Interviewer: A tryptophan sits on a helix at this site, near a loop bearing a proline, a methionine and an arginine. The target is a YCII-related domain-containing protein from Alphaproteobacteria, possibly one domain of it, and the binder is a 72-residue miniprotein.

Target: MTWDGVVREKILPLFIVTMTHPDGDGWGQHVAAHVAFLQRLIVAGKIRVSGPAMGLGKRAGFIIMTVADAEEAGSLIEQDPFAIEGLIDDLTILEWTPMFGSLAGNGD

Starting binder: MIVFSLDSGGYRYILRKDDDGRFSIYVIDGSPPDREPRLLYNFRESDIPDPDDPETLRSLVMYGIAENERRQ

Predicted structure:
């Protein structure tokens, strides 16, 4: 990719969103609705990639969002069926600049 | 009816669709001869906007795989 100059362009940041979910039946009762929520935001251009995360001994999700700021990320996550049903134990929203590696190479 | 199955990590995962529009995701351990399928979770066809989309259904099975791996 070639830079055209030093003009201040709007470059939307990426946001890493992580969430964990409690044990019990709630997850299974709402995961299909959660997937539908993710797909809607992917179609809307608000989520670049998402999936379950492993290694914490808990149910966890990892989402890369293309939104204007952390406030928009949080507002959209409030619409997650897991959030609505009180099934998010930990939530982290972090602005991220992918600078190195194959995911950084096509940073559109 | 069985919609599809796949093998991962020594387990077989099966997506079934019931006559009443319910999908169920089962796992079968790969070793013993008399293993019964274990239910991971289920959902209704109406819970998803595109129930005929193979990508959507595969994604829901992949969530079942992640859950079974977490339980191990």
């Amino acid at each position: 990719m070639t830079w055209d100059g030093v003009v201040r362009e709007k470059i939307l940041p990426l946001f890493i969103v992580t969430m964990t979910h409690p044990d019990g039946d709630g997850w299974g009762q709402h995961v299909a609705a959660h997937v539908a929520f993710l797909q809607r935001l992917i179609v809307a251009g608000k989520i670049r990639v998402s999936g379950p995360a492993m290694g914490l001994g808990k149910r966890a999700g990892f989402i890369i969002m293309t939104v204007a700021d952390a406030e928009e990320a949080g507002s959209l996550i409030e619409q997650d069926p897991f959030a609505i049903e009180g099934l998010i134990d930990d939530l982290t929203i972090l602005e991220w600049t992918p600078m190195f590696g194959s995911l950084a190479g096509n940073g559109d | 009816m069985i919609v599809f199955s796949l093998d991962s990590g020594g387990y077989r995962y099966i997506l079934r669709k019931d006559d009443d529009g319910r999908f169920s995701i089962y796992v079968i351990d790969g070793s013993p001869p008399d293993r019964e399928p274990r239910l991971l979770y289920n959902f209704r066809e109406s819970d998803i906007p595109d129930p005929d989309d193979p990508e959507t259904l595969r994604s829901l099975v992949m969530y079942g795989i992640a859950e079974n791996e977490r339980r191990q």

How do they meet?

Designer: All structures and binding outcomes here come from computation, not measurement. The binder's first helix and fourth strand lie against the target helix carrying Trp27, Val31, Ala32 and Val35, and the binder's helix also reaches the target's loop from Pro52 to Arg59. Each mutant is made from, and compared with, the best design so far, called the reference.

Interviewer: What happens with p.Asp47Ala/p.Glu67Lys?

Designer: The binder's loop residue Asp47 only grazes target Ala32, Ala33 and Ala36, while its helical Glu67 rests on target Trp27 and forms a salt bridge with target Arg59. The result is a large predicted loss, with no reliable placement of the binder. Lysine probably replaces attraction to that arginine with repulsion, though either change could contribute.

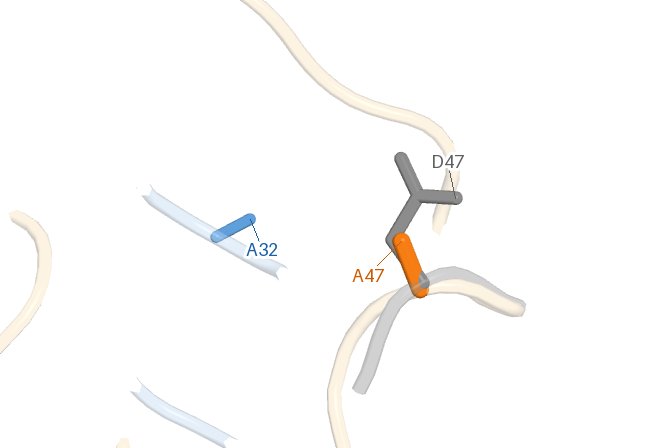
p.Asp47Ala near target Ala32, with the mutant laid onto the reference pose, the old side chain gray, the new one orange and target residues blue. The close-ups each come from a single predicted structure, whose polar contacts are dashed; the text goes by what most predictions agree on, which may be fewer bonds.

Interviewer: And p.Glu67Arg/p.Glu69Ile?

Designer: This pairs the same glutamate with Glu69, a helix neighbor that brushes target Met54. The mutant is expected to be a much weaker binder, and its position is uncertain. Again, a positive side chain would plausibly be unwelcome beside target Arg59.

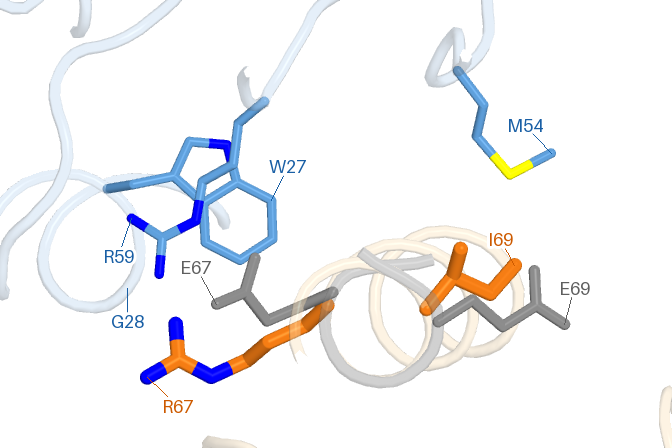
p.Glu67Arg/p.Glu69Ile with target Trp27, Gly28, Met54 and Arg59.

Interviewer: What about p.Glu67Gly/p.Glu69Gly?

Designer: Both side chains go, including the one meeting target Trp27 and Arg59. That is predicted to destabilize the complex severely, leaving no trustworthy arrangement. No positive charge is added, so losing the salt bridge may be enough, but glycines also tend to loosen a helix.

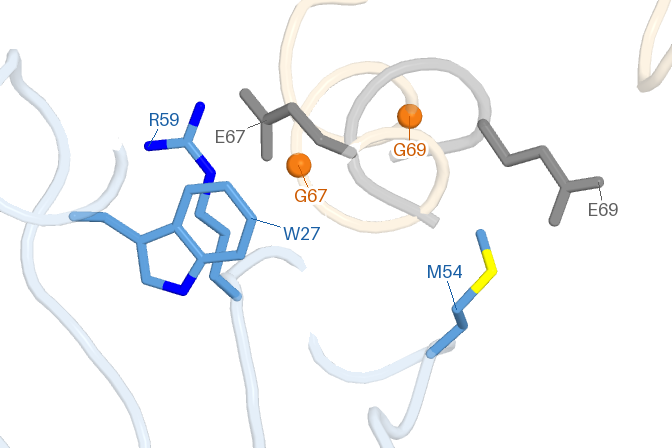
p.Glu67Gly/p.Glu69Gly with target Trp27, Met54 and Arg59.

Interviewer: How does p.Phe43Ile fare?

Designer: Phe43, on the binder's fourth strand, lies against target Ala32. The change brings a predicted loss. Isoleucine meets target Gln29 instead, and the surroundings shift. Binder Pro49 picks up target Ala32 and Ala33, and binder Ser59 picks up target Val35. Meanwhile binder Tyr41 leaves target Gly28, binder Leu60 leaves Val35, and binder Thr56 loses its hydrogen bond to target Gln39. The broad ring may help seat the binder over the small alanine.

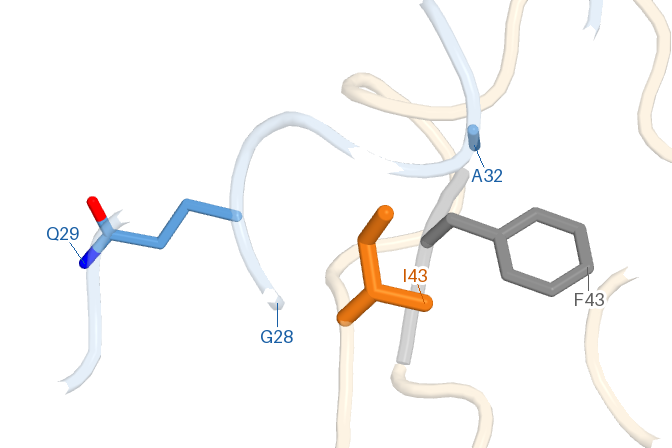
p.Phe43Ile with target Gly28, Gln29 and Ala32.

Interviewer: What comes of p.Tyr41Val/p.Tyr63Phe?

Designer: The binder's strand residue Tyr41 covers target Trp27, Gly28 and Val31. Its helical Tyr63 touches target Trp27, Val31, His34, Val35 and Pro52. I expect a weaker binder, and the model cannot dock it with confidence. Valine may be too short to replace the ring, but the two effects are mixed.

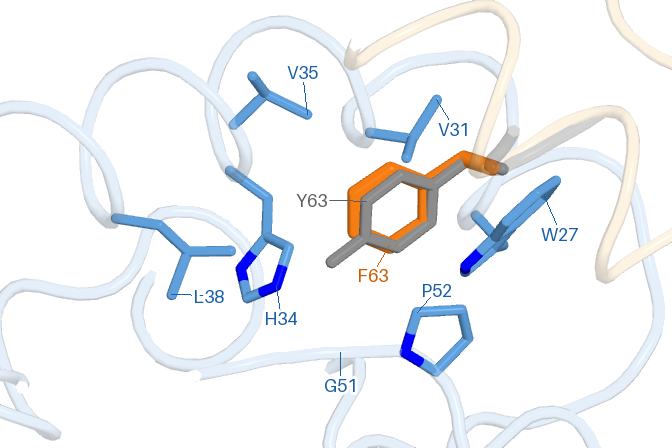
p.Tyr63Phe from the double mutant, with target Trp27, Val31, His34, Val35 and Pro52.

Interviewer: And p.Tyr63Phe alone?

Designer: That removes just the hydroxyl from the ring lying between the target's helix and Pro52. It is predicted to destabilize the complex. Phenylalanine keeps the same neighbors, so the contacts don't explain why the hydroxyl is preferred.

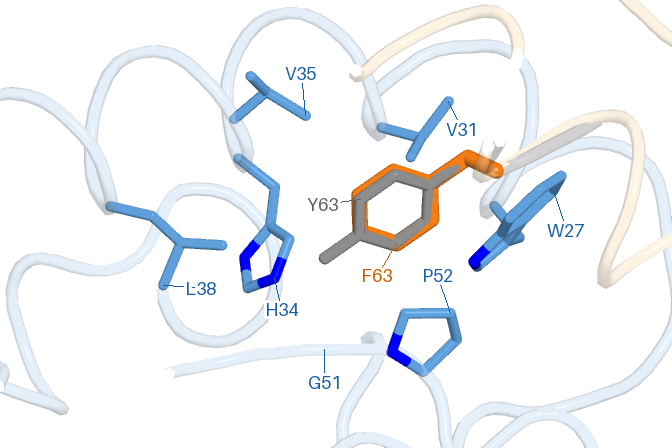
p.Tyr63Phe with target Trp27, Val31, His34, Val35 and Pro52.

Interviewer: What does p.Arg38Lys/p.Arg70Trp do?

Designer: Arg38, on the binder's fourth strand, has no lasting contact with the target. Arg70, on its helix, forms a salt bridge with target Asp23 and leans on target Lys58 and Arg59, close to the latter's positive charge. Here we get a large predicted gain, and both changes enter the reference.

Lys38 still makes no lasting contact. Trp70 nestles against target Trp27, Pro52, Met54, Arg59 and Ala60, and hydrogen bonds to the backbone of target Ala53. An indole offers both a wide nonpolar face and an NH donor, and it removes a charge repulsion. That is the likelier explanation, although the changes are not separated.

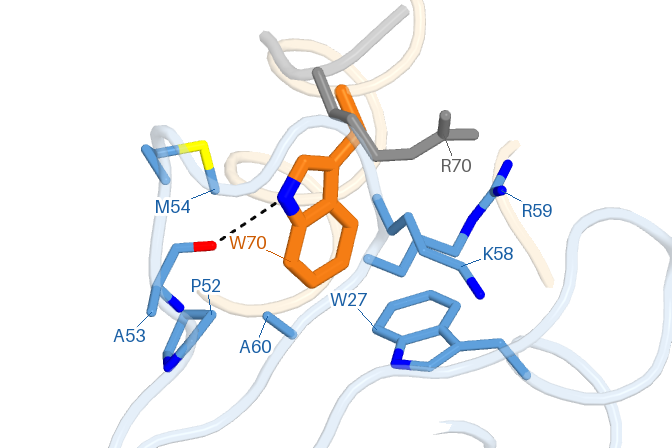
p.Arg70Trp with target Trp27, Pro52, Ala53, Met54, Arg59 and Ala60.

Interviewer: Where does p.Leu60Val lead?

Designer: Leu60 reaches from the binder's helix to target Ala32 and Val35. This mutant is expected to be a weaker binder. Valine touches both residues too, but it is shorter and less comfortable in helices, so it may fill the space less well.

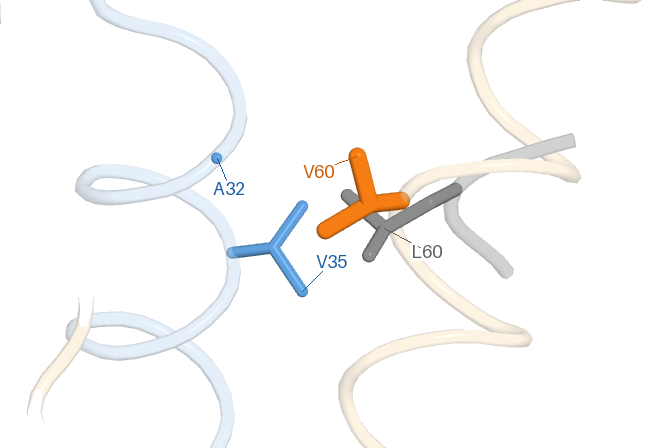
p.Leu60Val with target Ala32 and Val35.

Interviewer: And p.Gly64Ala/p.Glu67Asp?

Designer: Gly64, in the binder's helix, has no persistent partner on the target, while Glu67 meets target Trp27 and Arg59. A heavy loss is predicted, with no dependable pose. Aspartate keeps the charge but may lack the reach. The methyl added at position 64 could also crowd its surroundings.

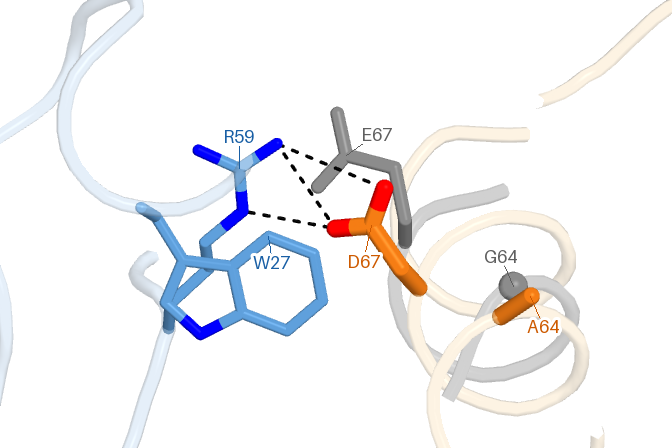
p.Gly64Ala/p.Glu67Asp with target Trp27 and Arg59.

Interviewer: What about p.Glu36Arg?

Designer: Glu36 sits in a binder loop without regular target contact. Predicted binding is essentially unchanged, so the reference stays. Arginine finds no partner either, which probably explains why reversing this charge matters so little.

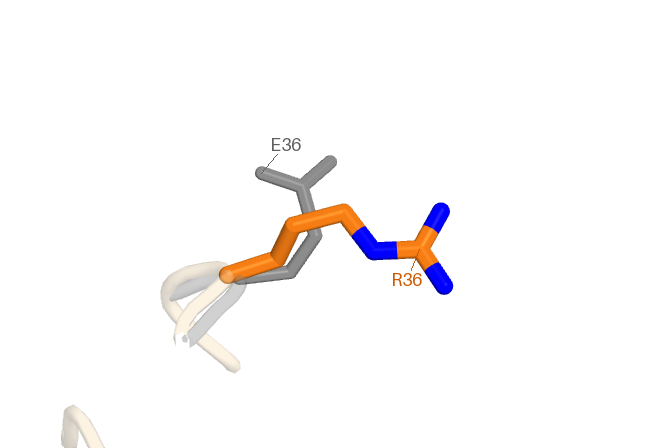
p.Glu36Arg, with no target residue close enough to be drawn.

Interviewer: How about p.Glu67Leu/p.Trp70Val?

Designer: These binder residues both touch target Trp27 and Arg59, and Trp70 also spreads along the target's loop. The pair is predicted to destabilize the complex greatly, and no convincing pose emerges. Leucine cannot form the salt bridge, and valine lacks the indole's area and donor. Either could be costly.

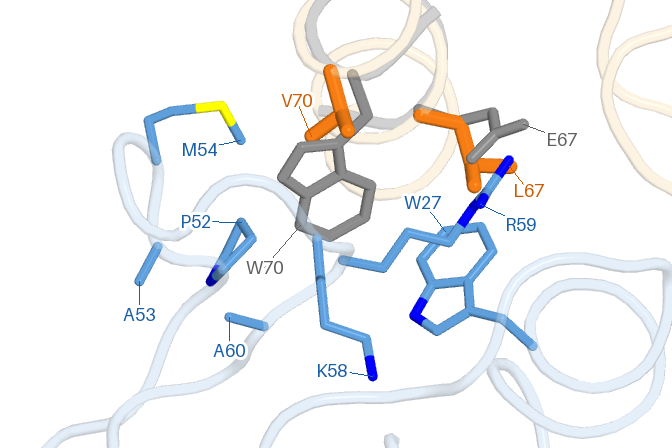
p.Glu67Leu/p.Trp70Val, laid onto the reference pose, with target Trp27, Pro52, Ala53, Met54 and Arg59.

Interviewer: What follows from p.Ala66Ile/p.Glu67Asp?

Designer: Ala66, in the binder's helix, sits against target Pro52, next to the glutamate that pairs with target Arg59. We should expect a far weaker binder, whose placement is unresolved. A shortened acid may again fall short, while isoleucine adds bulk beside the proline.

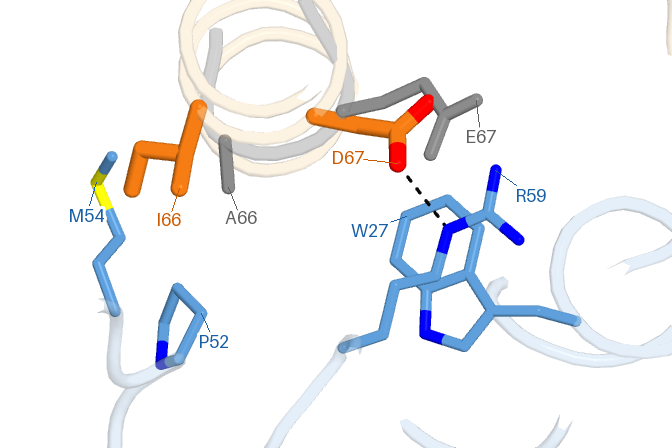
p.Ala66Ile/p.Glu67Asp with target Trp27, Pro52, Met54 and Arg59.

Interviewer: And p.Ala66Tyr/p.Trp70Val?

Designer: This replaces the binder's alanine at target Pro52 and its tryptophan along the same loop. The outcome is a predicted loss. Tyr66 reaches target Trp27, Pro52, Ala53, Met54 and Arg59, with hydrogen bonds to the backbones of target Ala53 and Ala60. Val70 retains only target Met54 and Arg59, and binder Tyr41 loses target Trp27. The tyrosine seems to take over much of the vacated space without fully compensating.

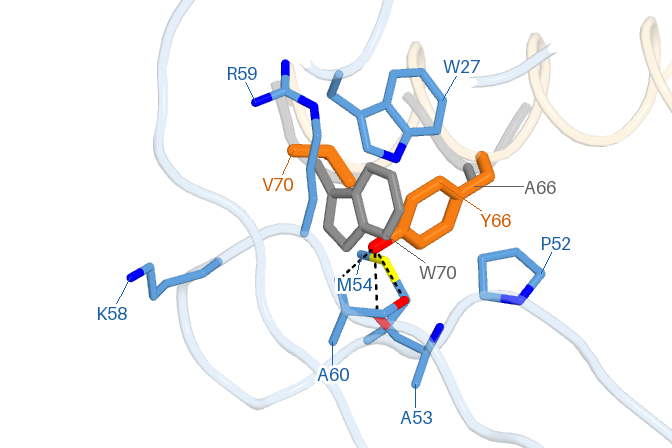
p.Ala66Tyr/p.Trp70Val with target Trp27, Pro52, Ala53, Met54, Arg59 and Ala60.

Interviewer: What happens with p.Ser59Ile?

Designer: Ser59, in the binder's helix, has no consistent target contact in the reference. The change is predicted to stabilize the complex, and this mutant becomes the reference. Isoleucine lightly brushes target Val35 and Gln39, while binder Pro49 loosens from target Ala36. Extra nonpolar surface at the rim may help, though such faint contacts are only a partial explanation.

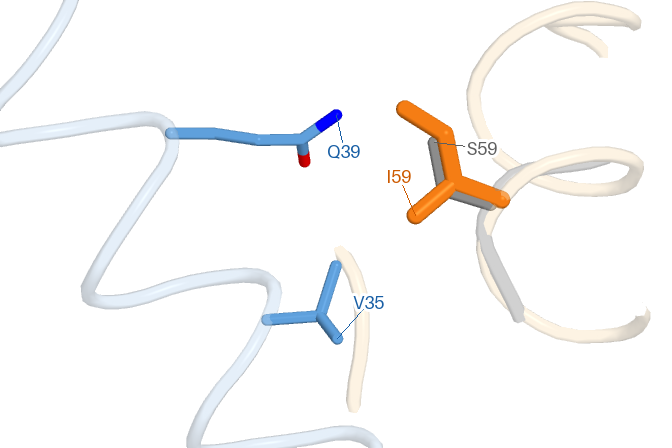
p.Ser59Ile with target Val35 and Gln39.

Interviewer: How does p.Tyr41His turn out?

Designer: The binder's tyrosine spans target Trp27, Gly28 and Val31. Replacing it gives a large predicted loss. Histidine keeps Gly28 and Val31 but misses Trp27. Its smaller, more polar ring probably covers this nonpolar patch poorly, and inadequate reach would fit the earlier valine too.

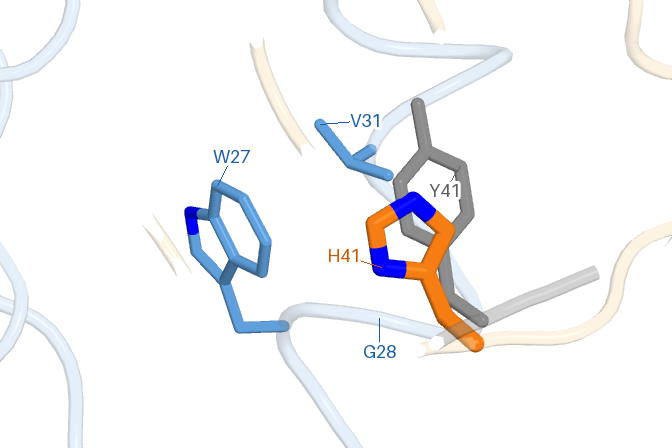
p.Tyr41His with target Trp27, Gly28 and Val31.

Interviewer: And p.Ile48Leu/p.Pro49Glu?

Designer: In this binder loop, Ile48 rests on target Ala32 and Pro49 just skims target Ala36. The mutant is expected to bind about as well as the reference, and is not kept. Leu48 makes only faint contact with Ala32, while Glu49 lies against target Arg40 and forms a salt bridge. The effects may cancel, or an exposed ion pair may be worth little in water.

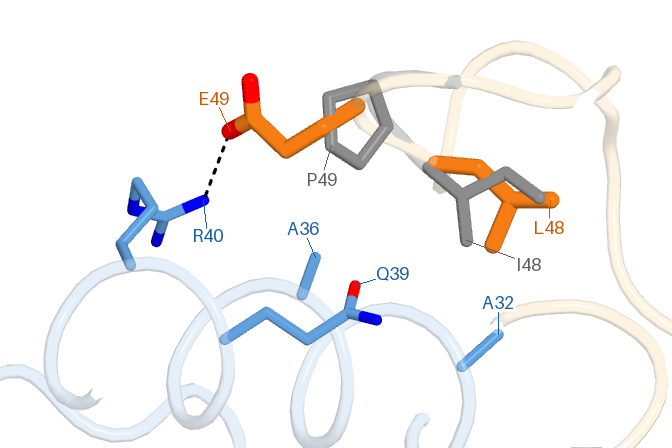
p.Ile48Leu/p.Pro49Glu with target Ala32, Ala36, Gln39 and Arg40.

Interviewer: What about p.Ala66Ile by itself?

Designer: The binder's alanine touches target Pro52, and this time Glu67 stays. The prediction is a weaker binder. Isoleucine still meets only the proline, so its branched bulk may crowd the spot without adding a partner. The earlier tyrosine did find new partners, but with Trp70 removed.

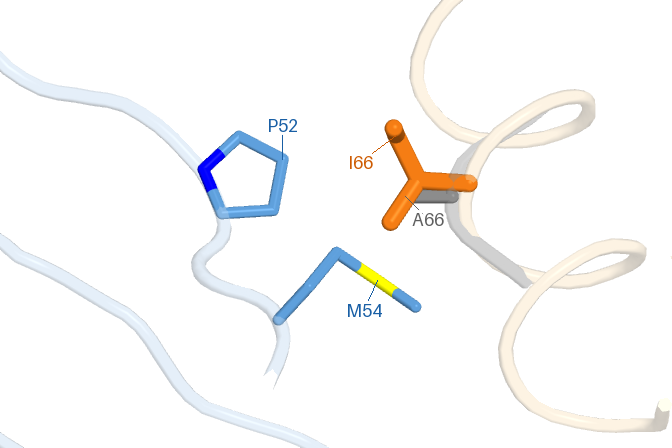
p.Ala66Ile with target Pro52 and Met54.

Interviewer: What does p.Glu69Met do?

Designer: Binder Glu69 now lies against target Met54. There is no appreciable predicted gain or loss, and glutamate stays. Methionine makes the same contact, so the charge seems dispensable. That points toward position 67 in the earlier mutants that changed both glutamates.

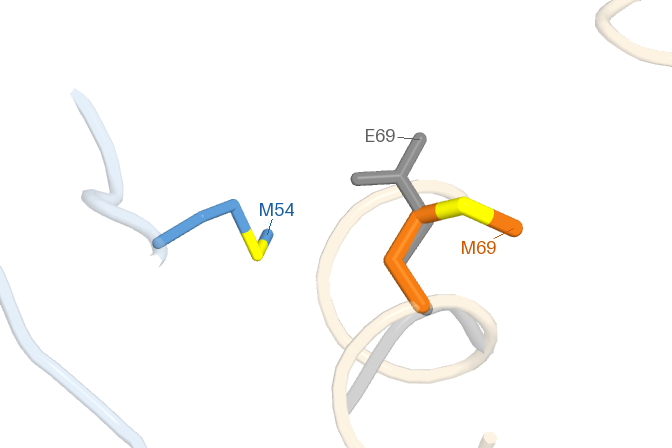
p.Glu69Met with target Met54.

Interviewer: And p.Thr56Ser/p.Trp70Arg?

Designer: Thr56, in the binder's helix, hydrogen bonds to target Gln39, while Trp70 lies between target Trp27 and the loop. Together the changes are predicted to destabilize the complex sharply. Ser56 hardly reaches Gln39. Arg70 restores the salt bridge to target Asp23, the contacts with target Lys58 and Arg59, and the charge repulsion. Binder Pro49 regains target Ala36, and binder Glu69 loses target Met54. Since Lys38 is still present, this supports tryptophan as the source of the earlier predicted gain, though the serine clouds the comparison.

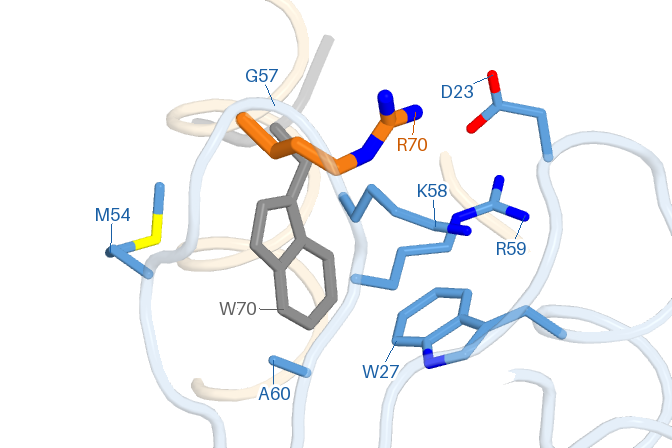
p.Trp70Arg with target Asp23, Trp27, Lys58 and Arg59.

Interviewer: Which design comes out best overall?

Designer: The one carrying p.Arg38Lys/p.Ser59Ile/p.Arg70Trp. It is expected to be a much stronger binder than the start, and its interface is modelled with confidence.

Final binder: MIVFSLDSGGYRYILRKDDDGRFSIYVIDGSPPDREPKLLYNFRESDIPDPDDPETLRILVMYGIAENEWRQ

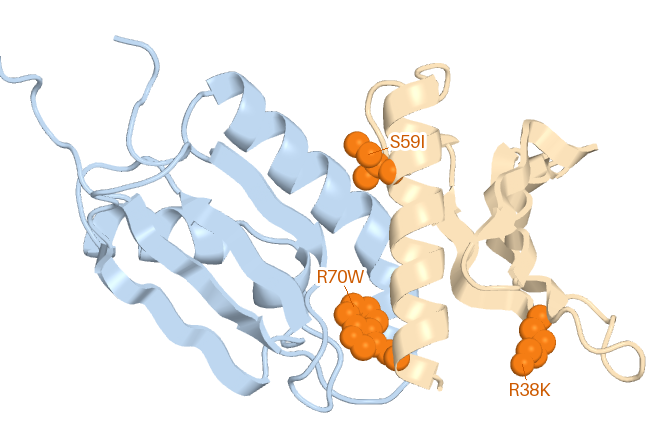
The whole final complex, with the target pale blue, the binder pale orange and side chains that differ from the start as orange spheres.

Interviewer: So what does this target want from a binder?

Designer: The predictions favor surrounding target Trp27 with large aromatic side chains: tyrosines at binder positions 41 and 63, and tryptophan at 70, which also bonds to the target's loop backbone. They favor glutamate at binder 67, long enough to lie on Trp27 and pair with target Arg59, although it is never changed alone.

Along the target's helix, they favor the binder's Phe43 and Leu60 over target Ala32, with Ile59 at the rim. Binder Thr56 supplies a hydrogen bond to target Gln39, though its separate worth is unknown. Beside target Pro52, alanine is preferred at binder 66. Binder positions 36 and 69 tolerate the changes tried, as do 48 and 49 together.

The predictions argue against positive charge at binder 67 or 70, smaller side chains at 41, 43 or 60, removing the hydroxyl at 63, and branched bulk at 66. Close nonpolar packing appears to matter more here than extra salt bridges at the edge.